Interviewer: Which surface of the target does this binder cover?

Designer: Mainly a helix with exposed leucines and charged flanks, on an archaeal Roadblock/LAMTOR2 domain-containing protein. Every structure and effect here is predicted, with no measurements involved.

Interviewer: The target reads: MKPIYISERGVGGLKRRLHDILKWGHEGLSDQYLLVLFRTDGLIITSIPELPEDDLDIGSAIYSLVTGVQKLAYNVGIDNTNTIILTGNSTSVVIVIRDEVGVMAISDRGVNLGLILLQLETILDKCLEVLTRERV

The starting minibinder, 94 residues long, reads: HLSDEELYERILEVVQEIARKLKAGEEVSRELEQELRELAFELFKRAEDQGNPYPPEVQVQPDGRLKFRFTDKDTGKEKYLIKDSNGNFSLEEA

The two are predicted to dock like this:
């Protein structure tokens, strides 16, 4: 990702660049996935597909989940709790977190875990490059 | 375009290089980590597109780590290169 520096000023431009990365990452996967880019404080940055307006509490749920996992990990001595995998009977949630930013994939079908983890890592890597570059 | 066999051989070459660096206490570059990640993604994508299982030499762990099985050229013993989601690497005896 090598955007023109001048065109990427301002908060709206940043969100657009992050959205474009998420869209790119989504296009590399089957269409079973909902992808959500988020901050660990519960702010939803963007998603693909766009979340319905009546899907009210996903940010709060993310905050509660991440906070709870981090507390458990701390108490049992787990280092580097940057991957969260939830598997139900038919629904899976896969989350990768780094530097207070995360990408979540939700699927109502079986997941190709190796594939989705690699894609989420790449999405997150690209997003963090954009966030770091904005400080220059 | 790499064939499936060429893709696997390239993965093994990168795995061997990372293993050499770990044993020597050298830093594994970001570029080398990215290369392994991209090769592994292609391998898994091809398996998904073809409806095939992953090759047994590349294992996805329940905790999300990847294990790459290889023969250590120094000892002749089988080892795993372990990759986590942060791009950190370690070695494990098979």
């Amino acid at each position: 990702m090598k955007p023109i520096y001048i065109s990427e000023r301002g908060v709206g431009g940043l969100k657009r660049r992050l959205h474009d990365i998420l869209k790119w990452g989504h296009e590399g996967l089957s269409d079973q996935y909902l992808l959500v880019l988020f901050r660990t404080d519960g702010l939803i940055i963007t998603s693909i597909p766009e979340l319905p307006e009546d899907d009210l509490d996903i940010g709060s749920a993310i905050y509660s989940l991440v906070t709870g996992v981090q507390k458990l990990a701390y108490n049992v001595g787990i280092d580097n709790t940057n991957t969260i995998i939830l598997t139900g009977n038919s629904t899976s949630v896969v989350i990768v977190i780094r530097d207070e930013v995360g990408v979540m994939a939700i699927s109502d079908r079986g997941v190709n875990l190796g594939l989705i983890l690699l894609q989420l890592e790449t999405i997150l890597d690209k997003c963090l490059e954009v966030l770091t570059r904005e400080r220059v | 375009h790499l064939s499936d066999e060429e893709l696997y051989e390239r993965i093994l070459e990168v795995v061997q290089e990372i293993a050499r660096k770990l044993k020597a206490g050298e830093e594994v570059s970001r570029e080398l980590e990215q290369e392994l990640r991209e090769l592994a993604f292609e391998l898994f994508k091809r398996a998904e597109d073809q409806g095939n299982p992953y090759p047994p030499e590349v294992q996805v762990q329940p905790d999300g780590r990847l294990k790459f099985r290889f023969t250590d050229k120094d000892t002749g013993k089988e080892k795993y290169l372990i990759k986590d989601s942060n791009g950190n690497f370690s070695l494990e005896e098979a």

After swaps R37E and F41K, how well does it bind?

Designer: Probably far less well. On the binder's second helix, Arg37 pairs with target Asp125, and Phe41 lies against target Leu115 and Leu118. The mutant has no reliable placement; charge reversal and lost hydrophobic contact could both contribute.

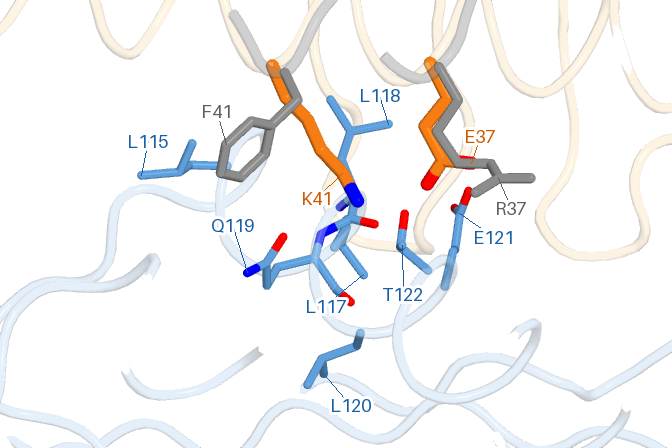
R37E and F41K overlaid on the earlier pose, with old side chains gray, new ones orange, and target residues including Leu115 and Glu121 blue. Only one of the repeated predictions is pictured each time, with dashes for its possible hydrogen bonds; the text follows the consensus of the predictions, so the two can differ.

Interviewer: Would R37M alone make binding worse or better?

Designer: Far worse, by prediction. Methionine cannot reproduce arginine's salt bridge to target Asp125 or its hydrogen bond to Thr122. With nothing compensating, that may explain why docking becomes uncertain.

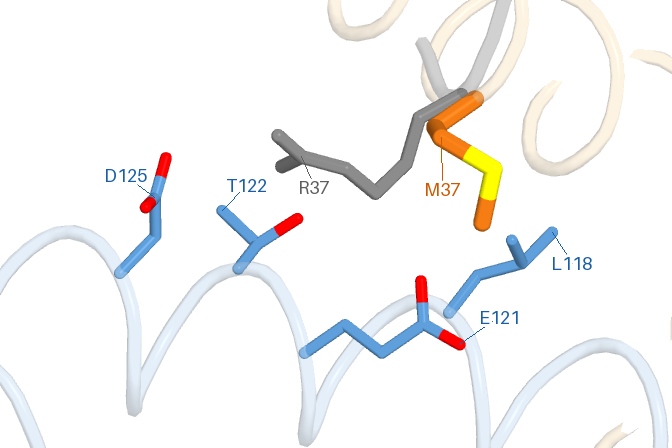
R37M overlaid on the earlier pose, by target Thr122 and Asp125.

Interviewer: What happens to affinity with L43F and P62D?

Designer: Predicted affinity rises, making this the incumbent, the design we build on. Before and after, helix position 43 lacks stable contact and loop position 62 only grazes target Ile85. Binder Ala40 gains target Leu118 while other contacts vanish, leaving the cause unclear.

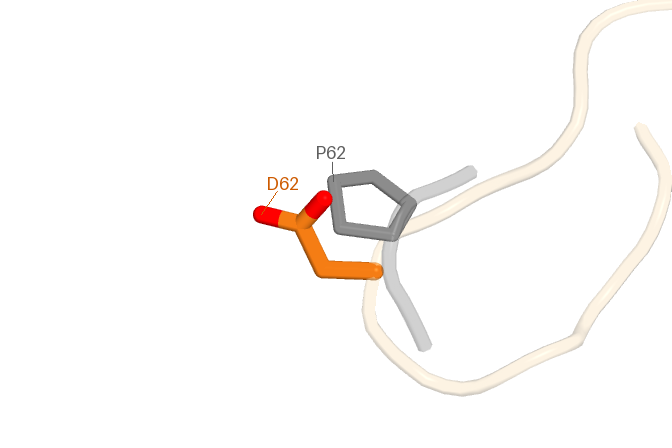
P62D, with no target residue near enough to draw.

Interviewer: After F44Q and S85E, how well does it bind?

Designer: Probably less well than the incumbent. Binder Phe44 covers target Gly114, Leu115 and Leu118, whereas polar glutamine keeps only Leu115. Binder loop position 85 also loses its hydrogen bond to target Thr83, and the pose moves. Either swap could be responsible.

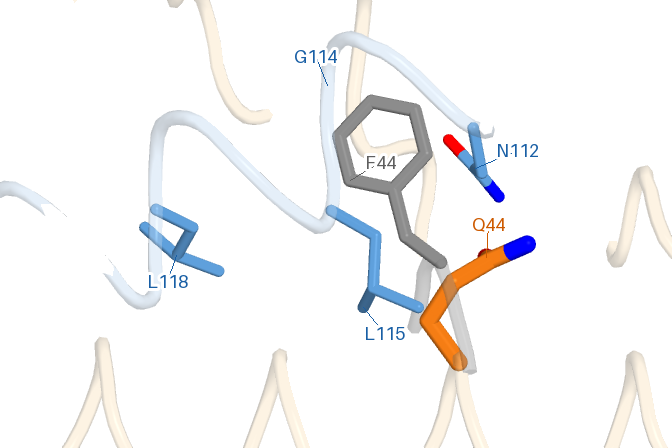
F44Q beside target Gly114, Leu115 and Leu118.

Interviewer: Would G64F with N86K weaken or strengthen binding?

Designer: Weaken it greatly, the prediction says, leaving no dependable pose. Phenylalanine may crowd the spot where the binder's second strand skims target Ile85, and lysine may forfeit the loop's hydrogen bond to target Asn82.

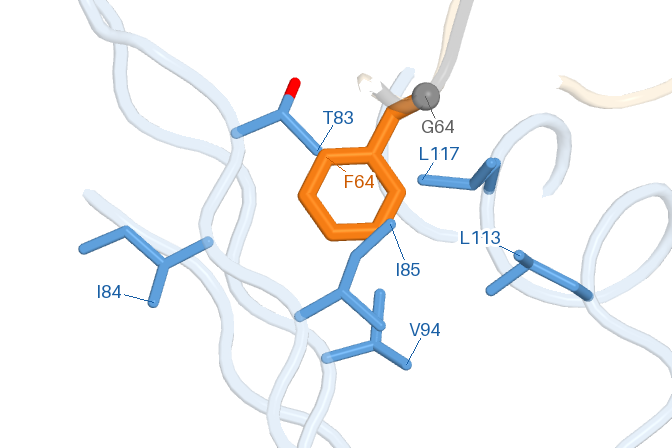
G64F overlaid on the earlier pose, near target Thr83, Ile85 and Leu117.

Interviewer: What does V60I do to affinity?

Designer: Computed affinity rises, and this becomes the incumbent. On the binder's first strand, valine touches target Leu113; isoleucine instead reaches Gly114 and Leu118. The binder shifts, and its Glu38 pairs with target Lys126. One extra carbon seems to improve the hydrophobic fit.

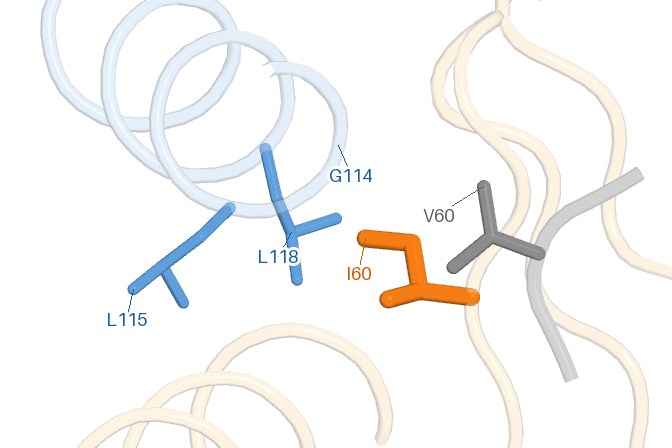
V60I near target Gly114 and Leu118, with the old binder overlaid on the new pose.

Interviewer: After E38Q and F44K, how is binding?

Designer: Probably far weaker. Glutamine cannot keep the salt bridge to target Lys126, and lysine puts charge where a ring meets target Leu118. No trustworthy pose emerges to separate those effects.

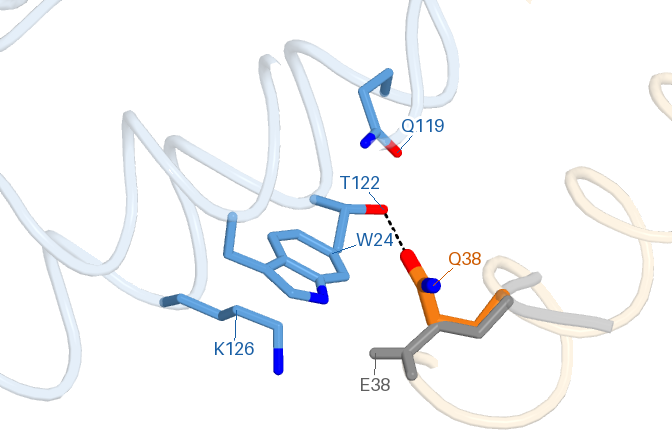
E38Q beside target Trp24, Thr122 and Lys126.

Interviewer: Hypothetically, would R37S with E38I be worse or better?

Designer: Better, as modelled, and both carry forward. Serine gives up salt bridges to target Glu121 and Asp125, while isoleucine trades the Lys126 bridge for packing against target Trp24. Binder Phe44 also regains target Leu115. The added hydrophobic contact plausibly outweighs the lost charge pairs.

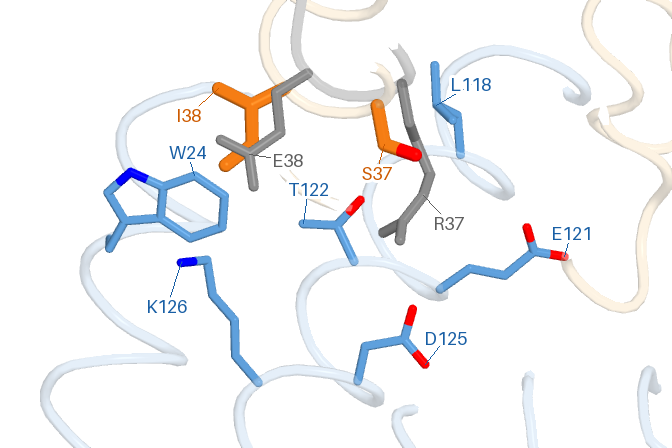
R37S and E38I facing target Trp24, Thr122 and Asp125.

Interviewer: What happens to affinity with I38N and L66W?

Designer: Predicted affinity falls sharply. Polar asparagine only brushes target Trp24 and Thr122, where isoleucine packs. On the binder's second strand, tryptophan retains leucine's contact with target Leu118, though its bulk might also cost something.

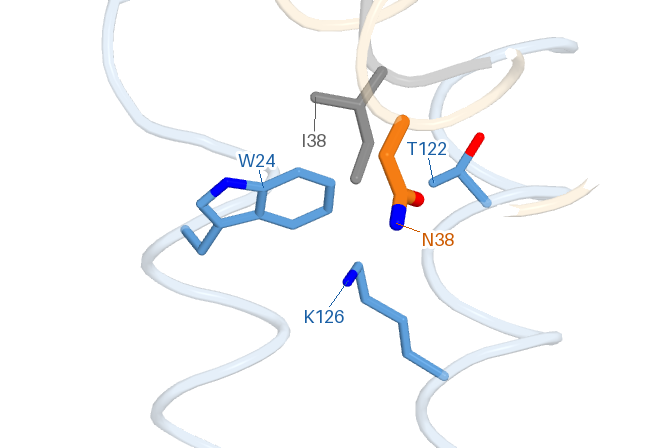
I38N beside target Trp24, Thr122 and Lys126.

Interviewer: After Q34N, how well does it bind?

Designer: Probably less well. On the binder's second helix, glutamine grazes target Asp125, Lys126 and Glu129, and the shorter asparagine misses Glu129. Such faint contacts explain little.

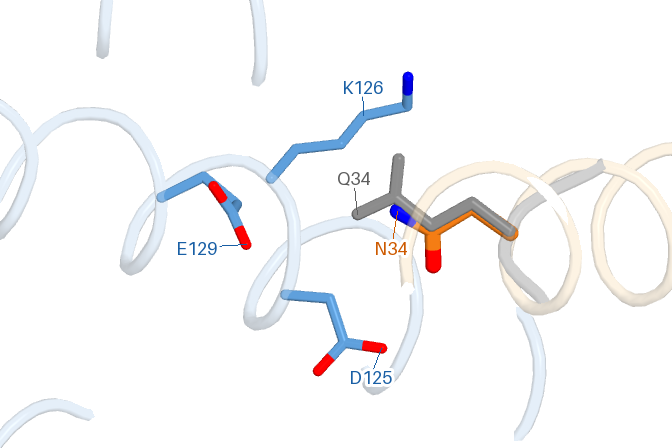
Q34N near target Asp125, Lys126 and Glu129.

Interviewer: Would D62P with S85E hurt or help binding?

Designer: It is predicted to hurt badly. Both binder loop positions keep their marginal contacts, so no cause is evident. Glutamate near target Glu121 might be repelled, or restoring proline might constrain its loop.

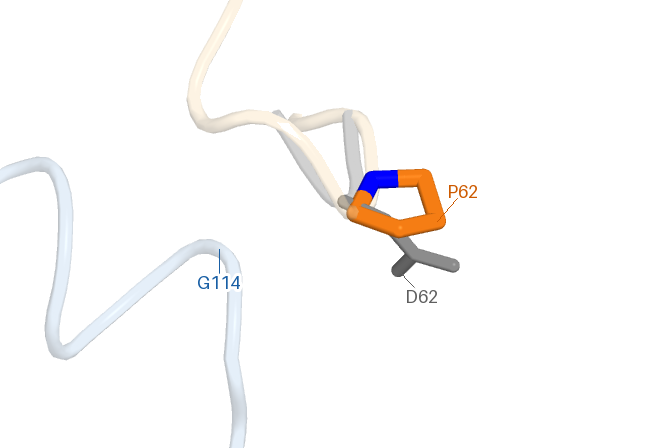
D62P near target Gly114.

Interviewer: How does affinity respond to F41H and S85D?

Designer: Expected affinity drops steeply, and the mutant cannot be placed with confidence. Binder Phe41 nestles among target Gly28, Leu29, Leu115, Leu118 and Gln119, a largely greasy site that likely suits histidine poorly. Aspartate also brings negative charge near target Glu121.

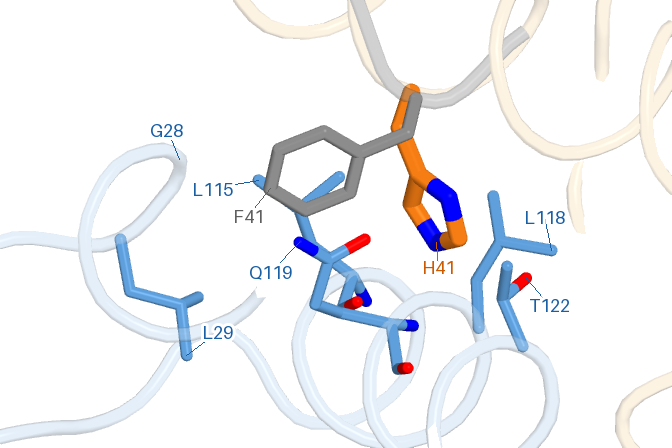
F41H overlaid on the earlier pose, among target Leu29, Leu115 and Leu118.

Interviewer: After R30K and Y54D, how well does it bind?

Designer: Probably much less well. Binder Arg30 pairs with target Glu129; lysine switches to Asp125 and sits near the target's like-charged Arg98. Replacing binder Tyr54 removes a loop hydrogen bond to target Asn112. Both edges of the interface may suffer.

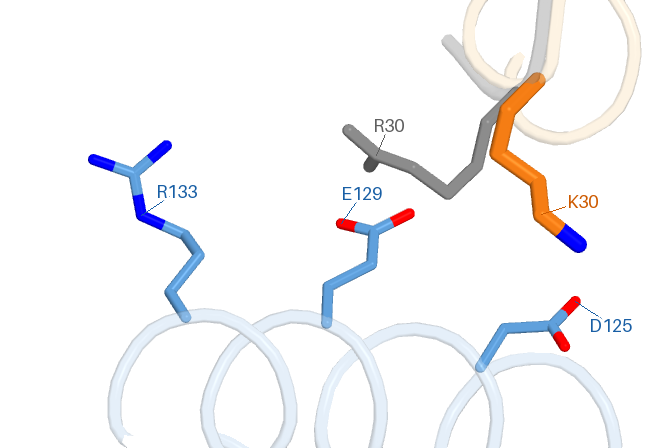
R30K near target Asp125, Glu129 and Arg133.

Interviewer: Would F44A with L66F make binding worse or better?

Designer: Far worse, by prediction. Alanine scarcely reaches target Leu115, and binder positions 44, 60 and 66 all lose target Leu118. The hydrophobic cluster around that leucine appears to come apart.

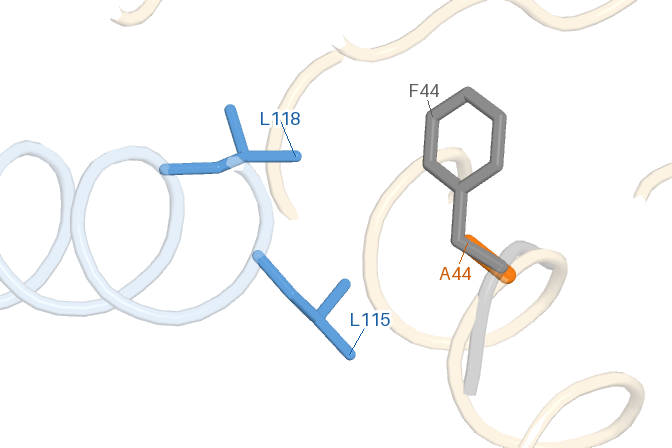
F44A opposite target Leu115 and Leu118.

Interviewer: What happens to affinity with E33N and I60F?

Designer: Computed affinity falls a long way. Asparagine removes a like charge near target Asp125, but phenylalanine keeps only target Gly114, losing Leu118. The ring may fit poorly, though the swaps are not separated here.

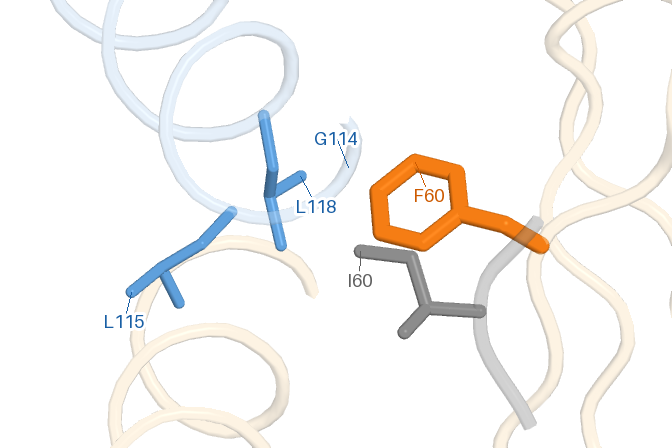
I60F beside target Gly114, Leu115 and Leu118.

Interviewer: After Q34F and I60T, how is binding?

Designer: Probably far weaker, with no convincing docked arrangement. Phenylalanine replaces a glutamine skirting the target's charged residues, while threonine is smaller and more polar than the isoleucine against target Leu118. Either could be a mismatch.

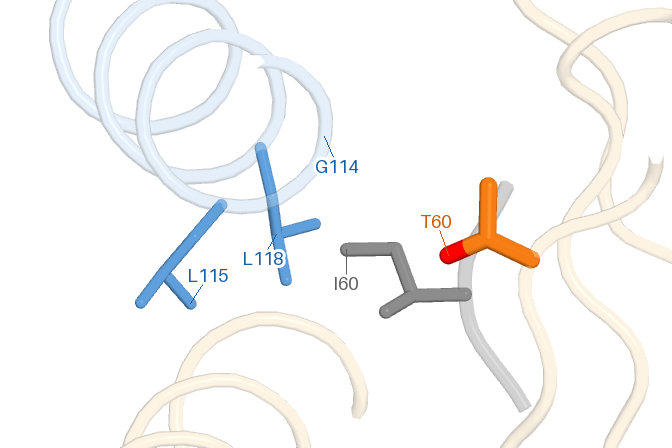
I60T overlaid on the earlier pose, by target Gly114 and Leu118.

Interviewer: Would E33Q make binding worse or better?

Designer: Neither; the prediction is about the same. Glutamine removes the like charge near target Asp125, and binder Arg30 and Gln34 gain hydrogen bonds there. However, binder Glu31 approaches target Glu129, perhaps offsetting that. The incumbent stays.

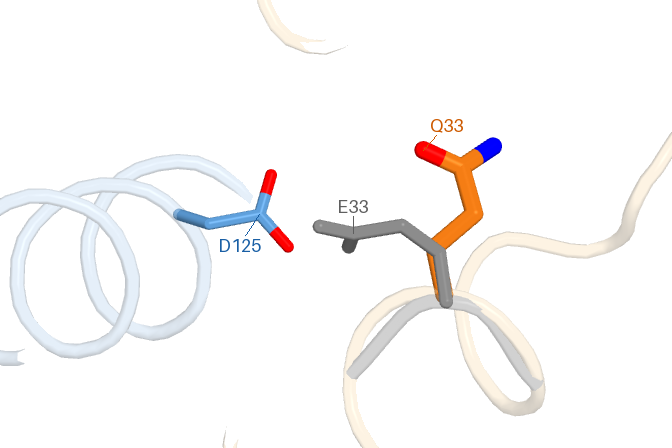
E33Q near target Asp125.

Interviewer: Which design comes out best?

Designer: The one carrying R37S, E38I, L43F, V60I and P62D. It is predicted to bind far better than the start, with a confidently modelled interface: HLSDEELYERILEVVQEIARKLKAGEEVSRELEQELSILAFEFFKRAEDQGNPYPPEVQIQDDGRLKFRFTDKDTGKEKYLIKDSNGNFSLEEA

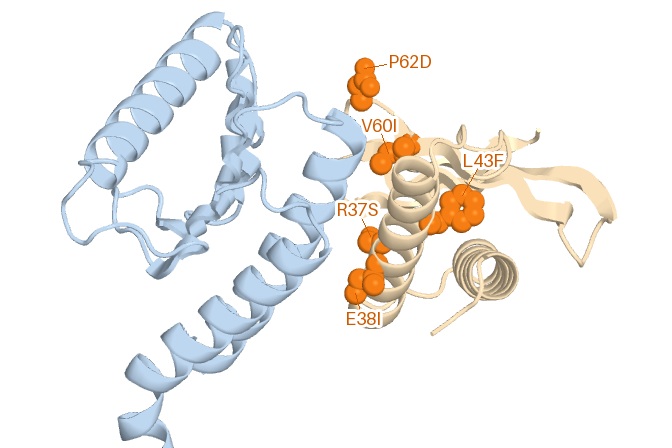
The final complex, with the target pale blue, the binder pale orange and changed side chains as orange spheres.

Interviewer: So what does this target want from a binder?

Designer: The predictions favor hydrophobic cover for target Leu115 and Leu118, supplied by binder Phe41, Phe44, Ile60 and Leu66, with binder Ile38 against target Trp24. Around that core, binder Arg30 pairs with target Glu129, binder Glu48 and Tyr54 hydrogen-bond to target Asn112, and binder Asn86 does so to target Asn82. Of the gains, only isoleucine at binder position 60 is isolated by a single swap.

They disfavor polar or charged side chains in the core, aromatic bulk at binder positions 60, 64 and 66, and acids at 85, although that evidence comes from paired swaps. They also argue against shortening binder Gln34, or removing the salt bridge at binder position 37 without a compensating contact.